The nanobody covers a largely helical face of a core-binding (CB) domain-containing protein from Pseudomonadota, where leucines and other nonpolar side chains mix with polar and charged ones.

Target sequence: MTKQRLLDQVRDRIRTLHYSIRTEQAYVGWIKRFILYNNKKHPKDMGKLEIEAFLTHLAVKRNVSAGTQNQALNSILFLYRQVLNKGGRGVRSP

Starting nanobody: QVQLVETGGGLVQPGGSLRLSCTASGFTSDILMLTWYRQAPGKQRELVAVIGIVGNNTNYTDSVRGRFTISRDNTKNMVYLQMNSLKPEDTAVYYCNVLLSGSWGQGTQVTVSS

The predicted pose of the binder on its target:
């Protein structure tokens, strides 16, 4: 499964849940950054350590606020809980 | 609900050291980063240091790198901030926080003055 096909699944799920376009753009953006930070590794092959490393990077290198870190984490949790787990593929959330 | 209690602040001379402690309880998140922030009078809260719960990876804002050390006790849900070579610019109320927490503790005052 390519990263682009995964991001389309994220968009489709967000639209099914009737979230705003602003939320869609934020979530897709954060998920893409998370994947790119981890050398384009597929999220099904990542876990809590990769999420922790990404959030630490945001806090220190990008000096993002606590609220922005929460937005990033919520986007990543959405990916695992609503897209990967909802798809019935047996992917366990971190 | 998350409860955060910061201790260990005080008055210290420039070049001195302090060790701050944070007890965090009541959290239910599967993924936790423990973070120290500080807020000087009239300024916004700023990041100081972070520690990851799973990997115990640490990182610091540039202004404290090499002087401050964040650590945790895995058995006690305690987070520490060892502050060495303190400067007047480090004067602030220090807060710990847990990611996804909407709550802040009372903080602990650190004052670095001659």
């Amino acid at each position: 499964m390519t990263k682009q096909r995964l991001l389309d699944q994220v968009r489709d799920r967000i639209r099914t849940l009737h979230y705003s376009i602003r939320t869609e753009q934020a979530y897709v953006g954060w998920i893409k950054r998370f994947i790119l930070y981890n050398n384009k590794k597929h999220p099904k092959d990542m876990g809590k350590l990769e999420i922790e490393a990404f959030l630490t990077h945001l806090a220190v290198k990008r000096n993002v606020s606590a609220g922005t870190q929460n937005q990033a984490l919520n986007s990543i949790l959405f990916l695992y809980r609503q897209v990967l787990n909802k798809g019935g593929r047996g992917v366990r959330s971190p | 609900q998350v409860q955060l209690v910061e201790t260990g602040g005080g008055l210290v001379q420039p070049g001195g050291s302090l060790r701050l402690s944070c007890t965090a309880s009541g959290f239910t998140s599967d993924i936790l980063m423990l973070t120290w922030y500080r807020q000087a009078p009239g300024k916004q809260r700023e990041l100081v240091a972070v520690i990851g719960i799973v990997g115990n990876n640490t990182n610091y804002t540039d202004s404290v790198r090499g002087r401050f050390t964040i650590s945790r006790d895995n058995t006690k849900n305690m987070v520490y901030l060892q502050m060495n070579s303190l400067k007047p610019e480090d004067t602030a109320v220090y807060y710990c926080n847990v990611l996804l927490s909407g709550s802040w503790g009372q903080g602990t005052q650190v004052t670095v003055s001659s």

Numbering is sequential along each chain. Structures and effects all come from computation, and none has been confirmed by experiment. Each variant is compared with the template, the best design up to that point. Changes are always in the binder and come in pairs, so neither can take sole credit or blame.

## Variant 1: positions 31 and 59

Once I31A+N59L is made, the predicted interaction is undermined. In the template, CDR1's Ile31 rests against the target's Lys48 and Ile51, and CDR2's Asn59 against its Thr56 and Val60. Alanine offers less nonpolar surface and leucine removes a polar amide, but the variant has no reliable placement to show which matters.

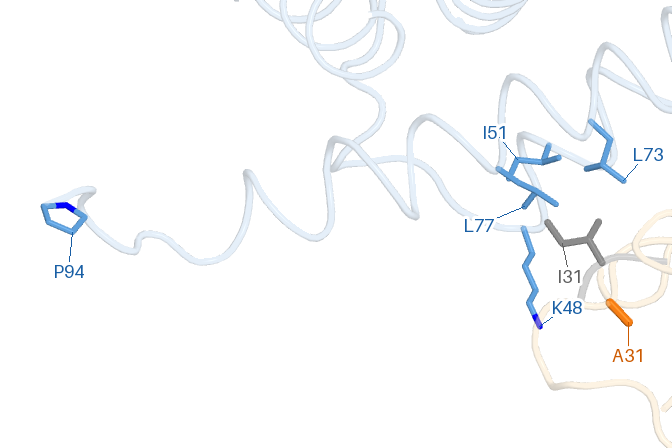
I31A near the target's Lys48, Ile51, Leu73 and Leu77, with the old side chain gray, the new one orange and target residues blue. In every panel, a dashed line is a polar contact in that particular model; the discussion ignores those that don't recur across predictions.

## Variant 2: positions 55 and 99

As a result of G55Y+L99D, predicted affinity decreases. The template's Gly55 makes a backbone hydrogen bond to the target's Glu52, while Leu99 in CDR3 lies against the target's Gln69, Asn70 and Leu73. The new arrangement is uncertain, though a bulky ring at 55 or a partly buried charge at 99 could be costly.

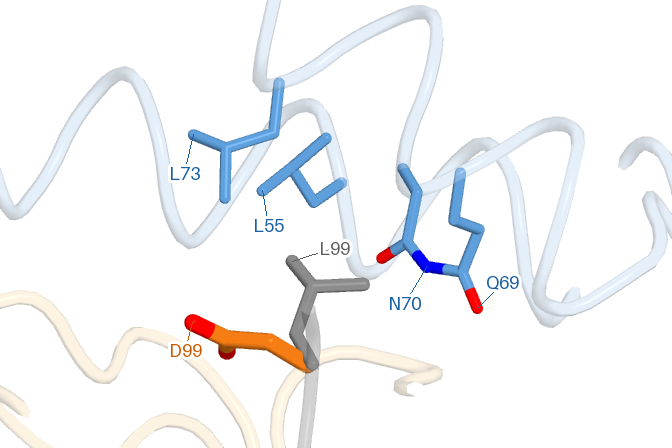
L99D laid onto the earlier design's pose, with the target's Leu55, Gln69, Asn70 and Leu73.

## Variant 3: positions 55 and 57

G55V+N57S produces essentially unaltered binding in the prediction. Val55 trades the backbone bond to the target's Glu52 for nonpolar contact with its Leu49. Ser57 grazes Glu52, where Asn57 had no consistent partner, and the binder's Ile31 loses its contacts. Gains and losses may cancel, and the template stays.

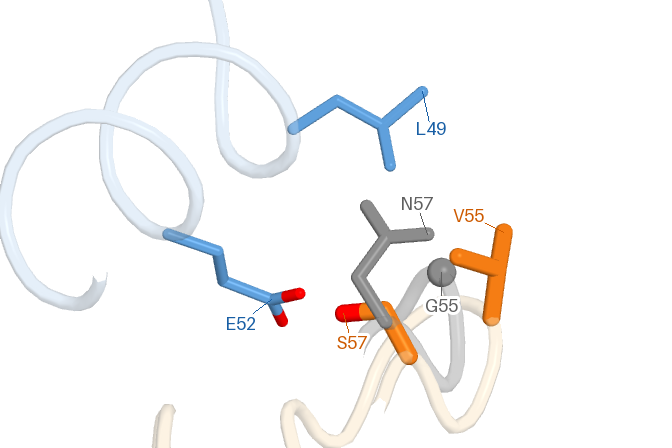
G55V+N57S beside the target's Leu49 and Glu52.

## Variant 4: positions 33 and 54

Modeling suggests that with M33W+V54S the binder loses affinity. The template's Met33, in CDR1, lies on the target's Leu55 and Thr56. Its Val54, in CDR2, contacts the target's Lys48, Leu49 and Glu52, bonding to the last through its backbone. No dependable pose emerges, but tryptophan may be too large, and serine gives up nonpolar surface.

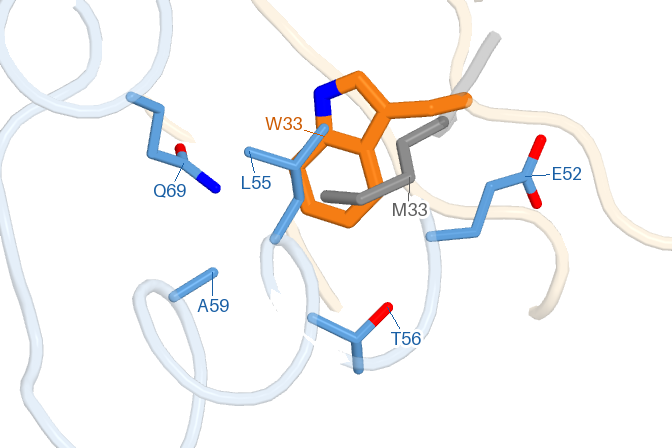
M33W among the target's Glu52, Leu55, Thr56, Ala59 and Gln69.

## Variant 5: positions 33 and 54 again

Judged against the template, M33W+V54L confers diminished predicted binding, again without a trustworthy pose. Keeping position 54 nonpolar does not rescue the design. That casts suspicion on the shared tryptophan, although valine's particular shape could also matter.

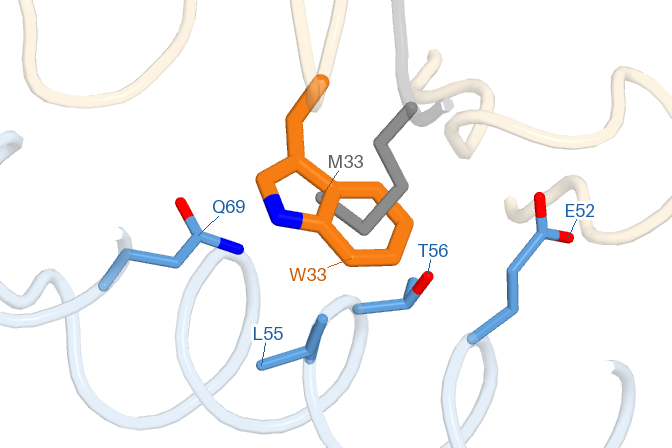
M33W beside the target's Glu52, Leu55, Thr56 and Gln69.

## Variant 6: positions 55 and 100

With G55S+L100G, the modeled interaction is greatly strengthened. Ser55 keeps the backbone bond to the target's Glu52 and adds a side-chain bond, a natural role for a hydroxyl beside a carboxylate. Gly100 gives up leucine's packing against the target's Asn70 and Leu73 but retains the backbone bond to Asn70.

Elsewhere, the binder's Leu32 replaces Ile31 against the target's Lys48 and Ile51, and framework Tyr37 gains a hydrogen bond to the target's Gln69. Removing bulk may let the nanobody settle differently. This becomes the template.

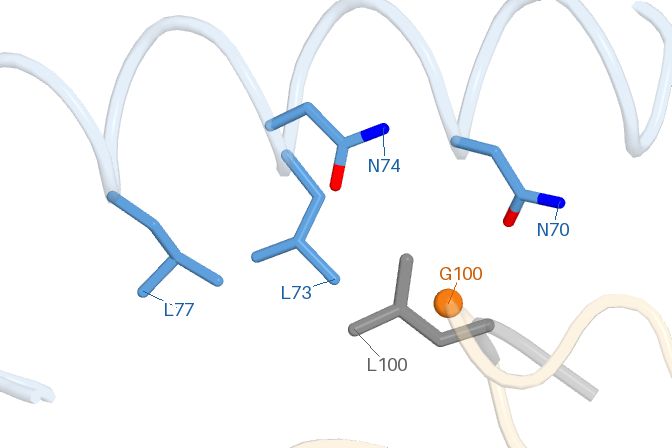
L100G near the target's Asn70, Leu73, Asn74 and Leu77.

## Variant 7: positions 54 and 55

Following V54N+S55R, predicted affinity drops sharply, and the binder cannot be placed with confidence. Asparagine puts a polar group where valine met the target's Lys48 and Leu49. Arginine might seem a good partner for the target's Glu52, but it is probably too long to bond from where serine does.

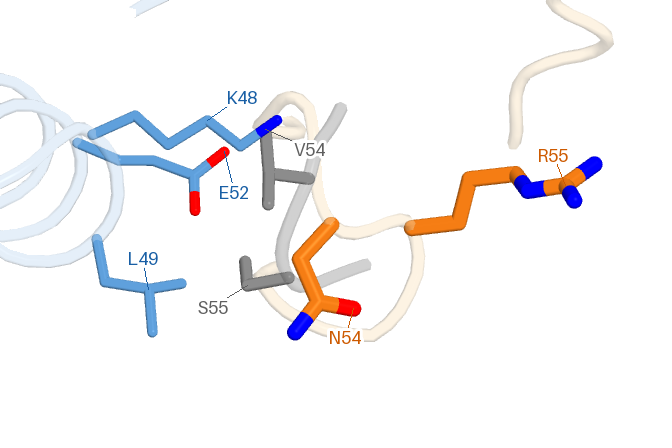
V54N+S55R with the target's Lys48, Leu49 and Glu52.

## Variant 8: positions 52 and 99

What G52Q+L99F produces is much weaker predicted binding. In CDR2, Gly52 only brushed the target's Glu52, whereas glutamine presses against it and hydrogen-bonds to the target's Thr56. Phe99 keeps leucine's contacts with the target's Leu55 and Gln69 and reaches Ala59, but leaves Asn70 and Leu73.

The binder's Val50 gains the target's Thr56, while its Leu32 and Trp104 lose the target's Ile51 and Ala66, respectively. The added bulk seems to buy local contacts at the expense of overall fit.

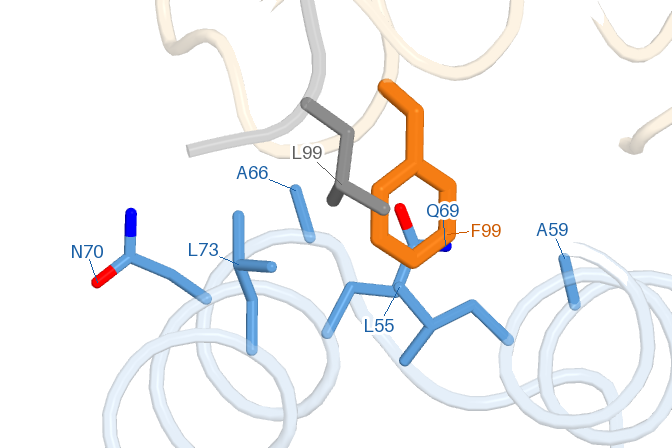
L99F amid the target's Leu55, Ala59, Ala66, Gln69, Asn70 and Leu73.

## Variant 9: positions 52 and 59

Modeling indicates that G52D+N59S costs the binder a great deal of affinity. The pose is unresolved, but aspartate would bring a negative charge close to the target's Glu52. Serine may also be too short to cover the target's Thr56 and Val60 as Asn59 does.

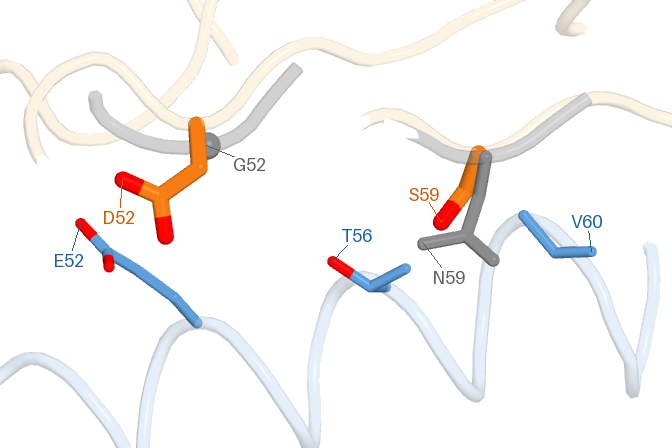
G52D+N59S by the target's Glu52, Thr56 and Val60.

## Variant 10: positions 33 and 99

Relative to the template, M33L+L99V confers improved predicted binding. Leu33 keeps methionine's contact with the target's Leu55 and swaps Thr56 for Glu52. Val99 retains only the target's Gln69, dropping Leu55, Asn70 and Leu73. The contacts alone don't explain the gain, though compact nonpolar side chains may fit more easily. Both changes carry forward.

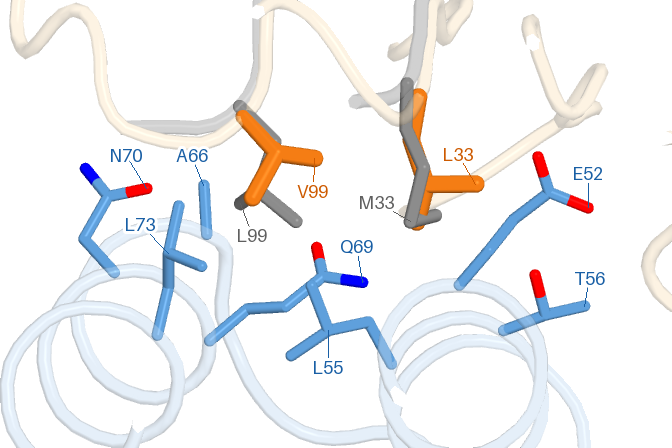
M33L+L99V with the target's Glu52, Leu55, Thr56, Ala66, Gln69, Asn70 and Leu73.

## Variant 11: positions 33 and 55

Once L33F+S55K is introduced, the computed interaction is severely undermined. Phe33 touches the target's Leu55 and Thr56, leaving Glu52, and the binder's Val99 picks up the target's Leu73. Lys55 forms no salt bridge with the target's Glu52 and lies against Leu49 instead. Losing serine's hydrogen bonds is a plausible cause, as is the ring at 33.

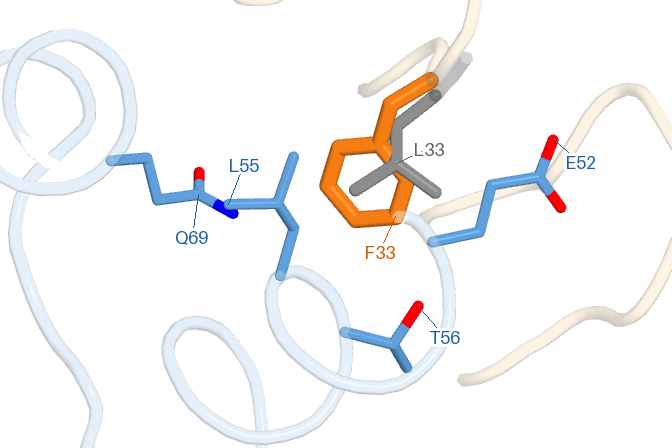
L33F near the target's Glu52, Leu55, Thr56 and Gln69.

## Variant 12: positions 55 and 59

As a result of S55R+N59L, expected affinity falls steeply. Leu59 covers the target's Thr56 and Val60 just as asparagine did. Arg55, like lysine, abandons the bonds to the target's Glu52 for contact with Leu49, making it the likelier culprit. The binder's Val54 also gains contact with Glu52, while its Leu33 loses it.

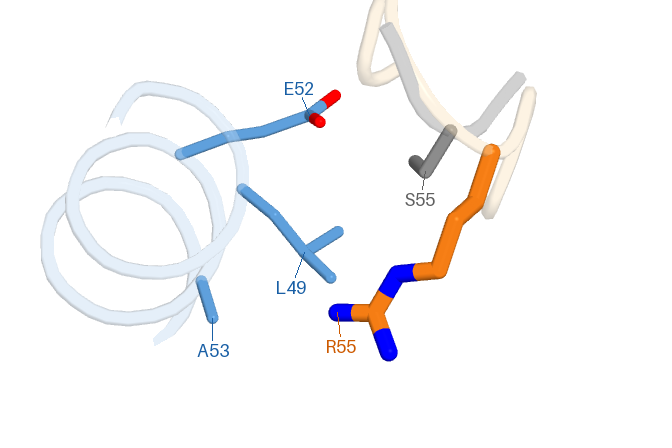
S55R next to the target's Leu49, Glu52 and Ala53.

## Variant 13: positions 99 and 100

V99P+G100D yields weaker binding in the model. Valine sat firmly against the target's Gln69, but proline only skims Leu55, Gln69, Asn70 and Leu73. Asp100 preserves the backbone bond to the target's Asn70 without adding anything, and the binder's Leu33 loses the target's Glu52. Both changes restrict the backbone, which may hamper CDR3's fit.

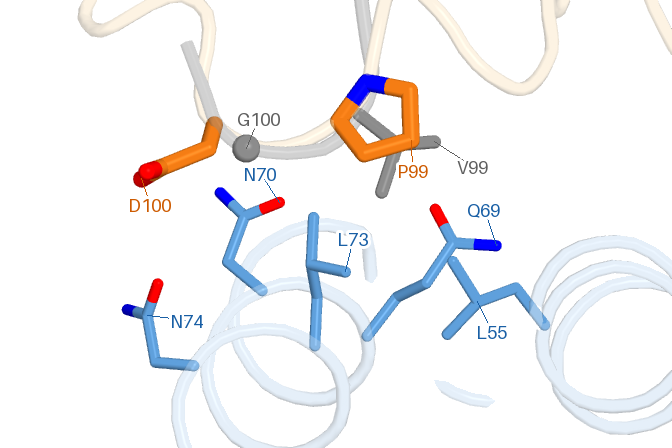
V99P+G100D alongside the target's Leu55, Gln69, Asn70, Leu73 and Asn74.

## Variant 14: positions 31 and 102

Modeling suggests that with I31S+G102N the binder gains affinity. Position 31 has no lasting target contact before or after, and 102, in CDR3, still only grazes the target's Asn70.

The effect appears indirect, perhaps through loop shape. The binder's Asp30 now meets the target's Leu77, Val99 reaches Leu73, and Ser101 makes a backbone bond to Asn70, although Leu33 lets go of Glu52. This is the new template.

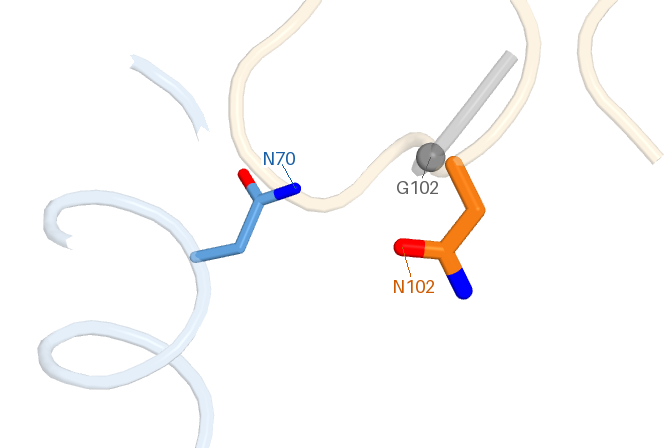
G102N beside the target's Asn70.

## Variant 15: positions 31 and 56

Judged against the template, S31T+N56G confers no real change in predicted binding. Neither position 31 nor CDR2's position 56 engages the target consistently with either residue, which probably explains the tolerance. The template is kept.

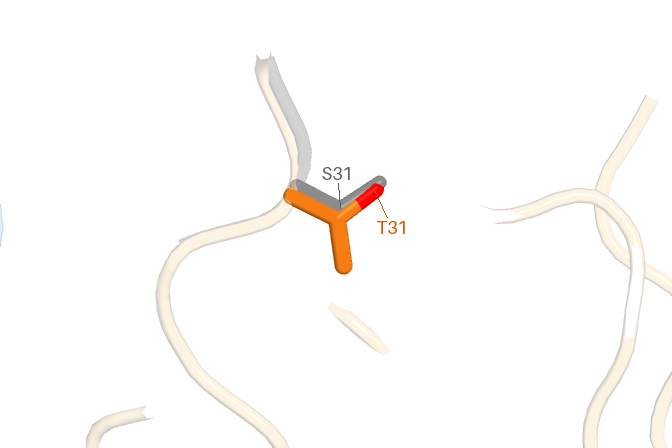
S31T, with no target residue close enough to be drawn.

## Variant 16: positions 29 and 55

With S29N+S55W, the predicted interaction is weakened. Asn29 in CDR1 keeps serine's backbone bond to the target's Lys48. Trp55 leans on the target's Leu49 and forfeits the bonds to Glu52, which is the likelier source of the loss.

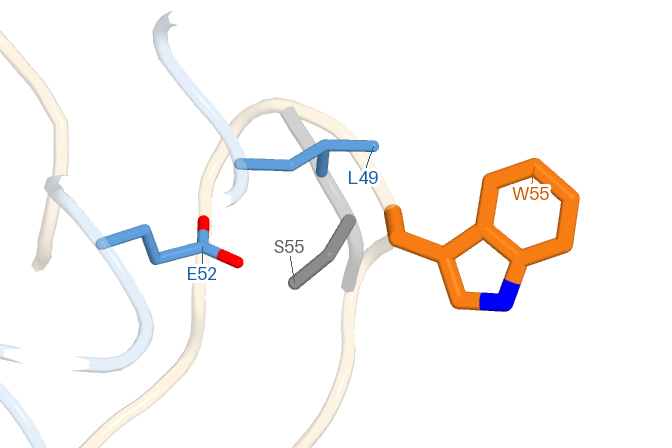
S55W near the target's Leu49 and Glu52.

## What the predictions favor

The best design is variant 14, which combines I31S+M33L+G55S+L99V+L100G+G102N. It has a confidently modeled interface and is predicted to bind far better than the start.

Final nanobody: QVQLVETGGGLVQPGGSLRLSCTASGFTSDSLLLTWYRQAPGKQRELVAVIGIVSNNTNYTDSVRGRFTISRDNTKNMVYLQMNSLKPEDTAVYYCNVVGSNSWGQGTQVTVSS

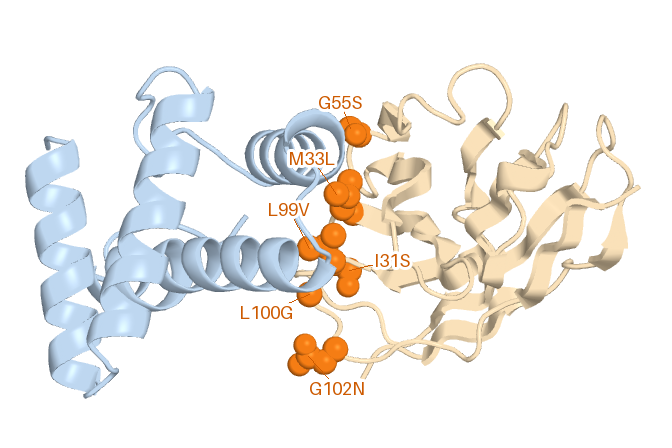
The whole final complex, with the target pale blue, the binder pale orange and side chains that differ from the start as orange spheres.

The predictions favor backbone hydrogen bonds at two polar sites on the target. Glu52 takes them from the binder's Ile53, Val54 and Ser55, aided by the serine hydroxyl, and Asn70 from Gly100 and Ser101. The binder's Ser29 also bonds to Lys48, Tyr37 bonds to Gln69, and Asp30 forms a salt bridge with Arg81.

Around these, modest nonpolar side chains are favored. The binder's Leu32 covers the target's Lys48 and Ile51, Val54 covers Lys48 and Leu49, Leu33 meets Leu55, and Val99 meets Leu55, Gln69 and Leu73. The binder's Leu47, Val50 and Asn59 share the target's Thr56, Ala59 and Val60, while Trp104 rests on Ala66. The binder's Arg65 sits near the target's Lys61, a possible repulsion that no variant tests.

With the caveat that every change was paired, the predictions favor keeping glycine at binder positions 52 and 100 and valine at 54. They argue against aromatic rings at 33, against aspartate, proline or phenylalanine at 99, and against long or bulky residues at 55, even positively charged ones that look like natural partners for the target's Glu52.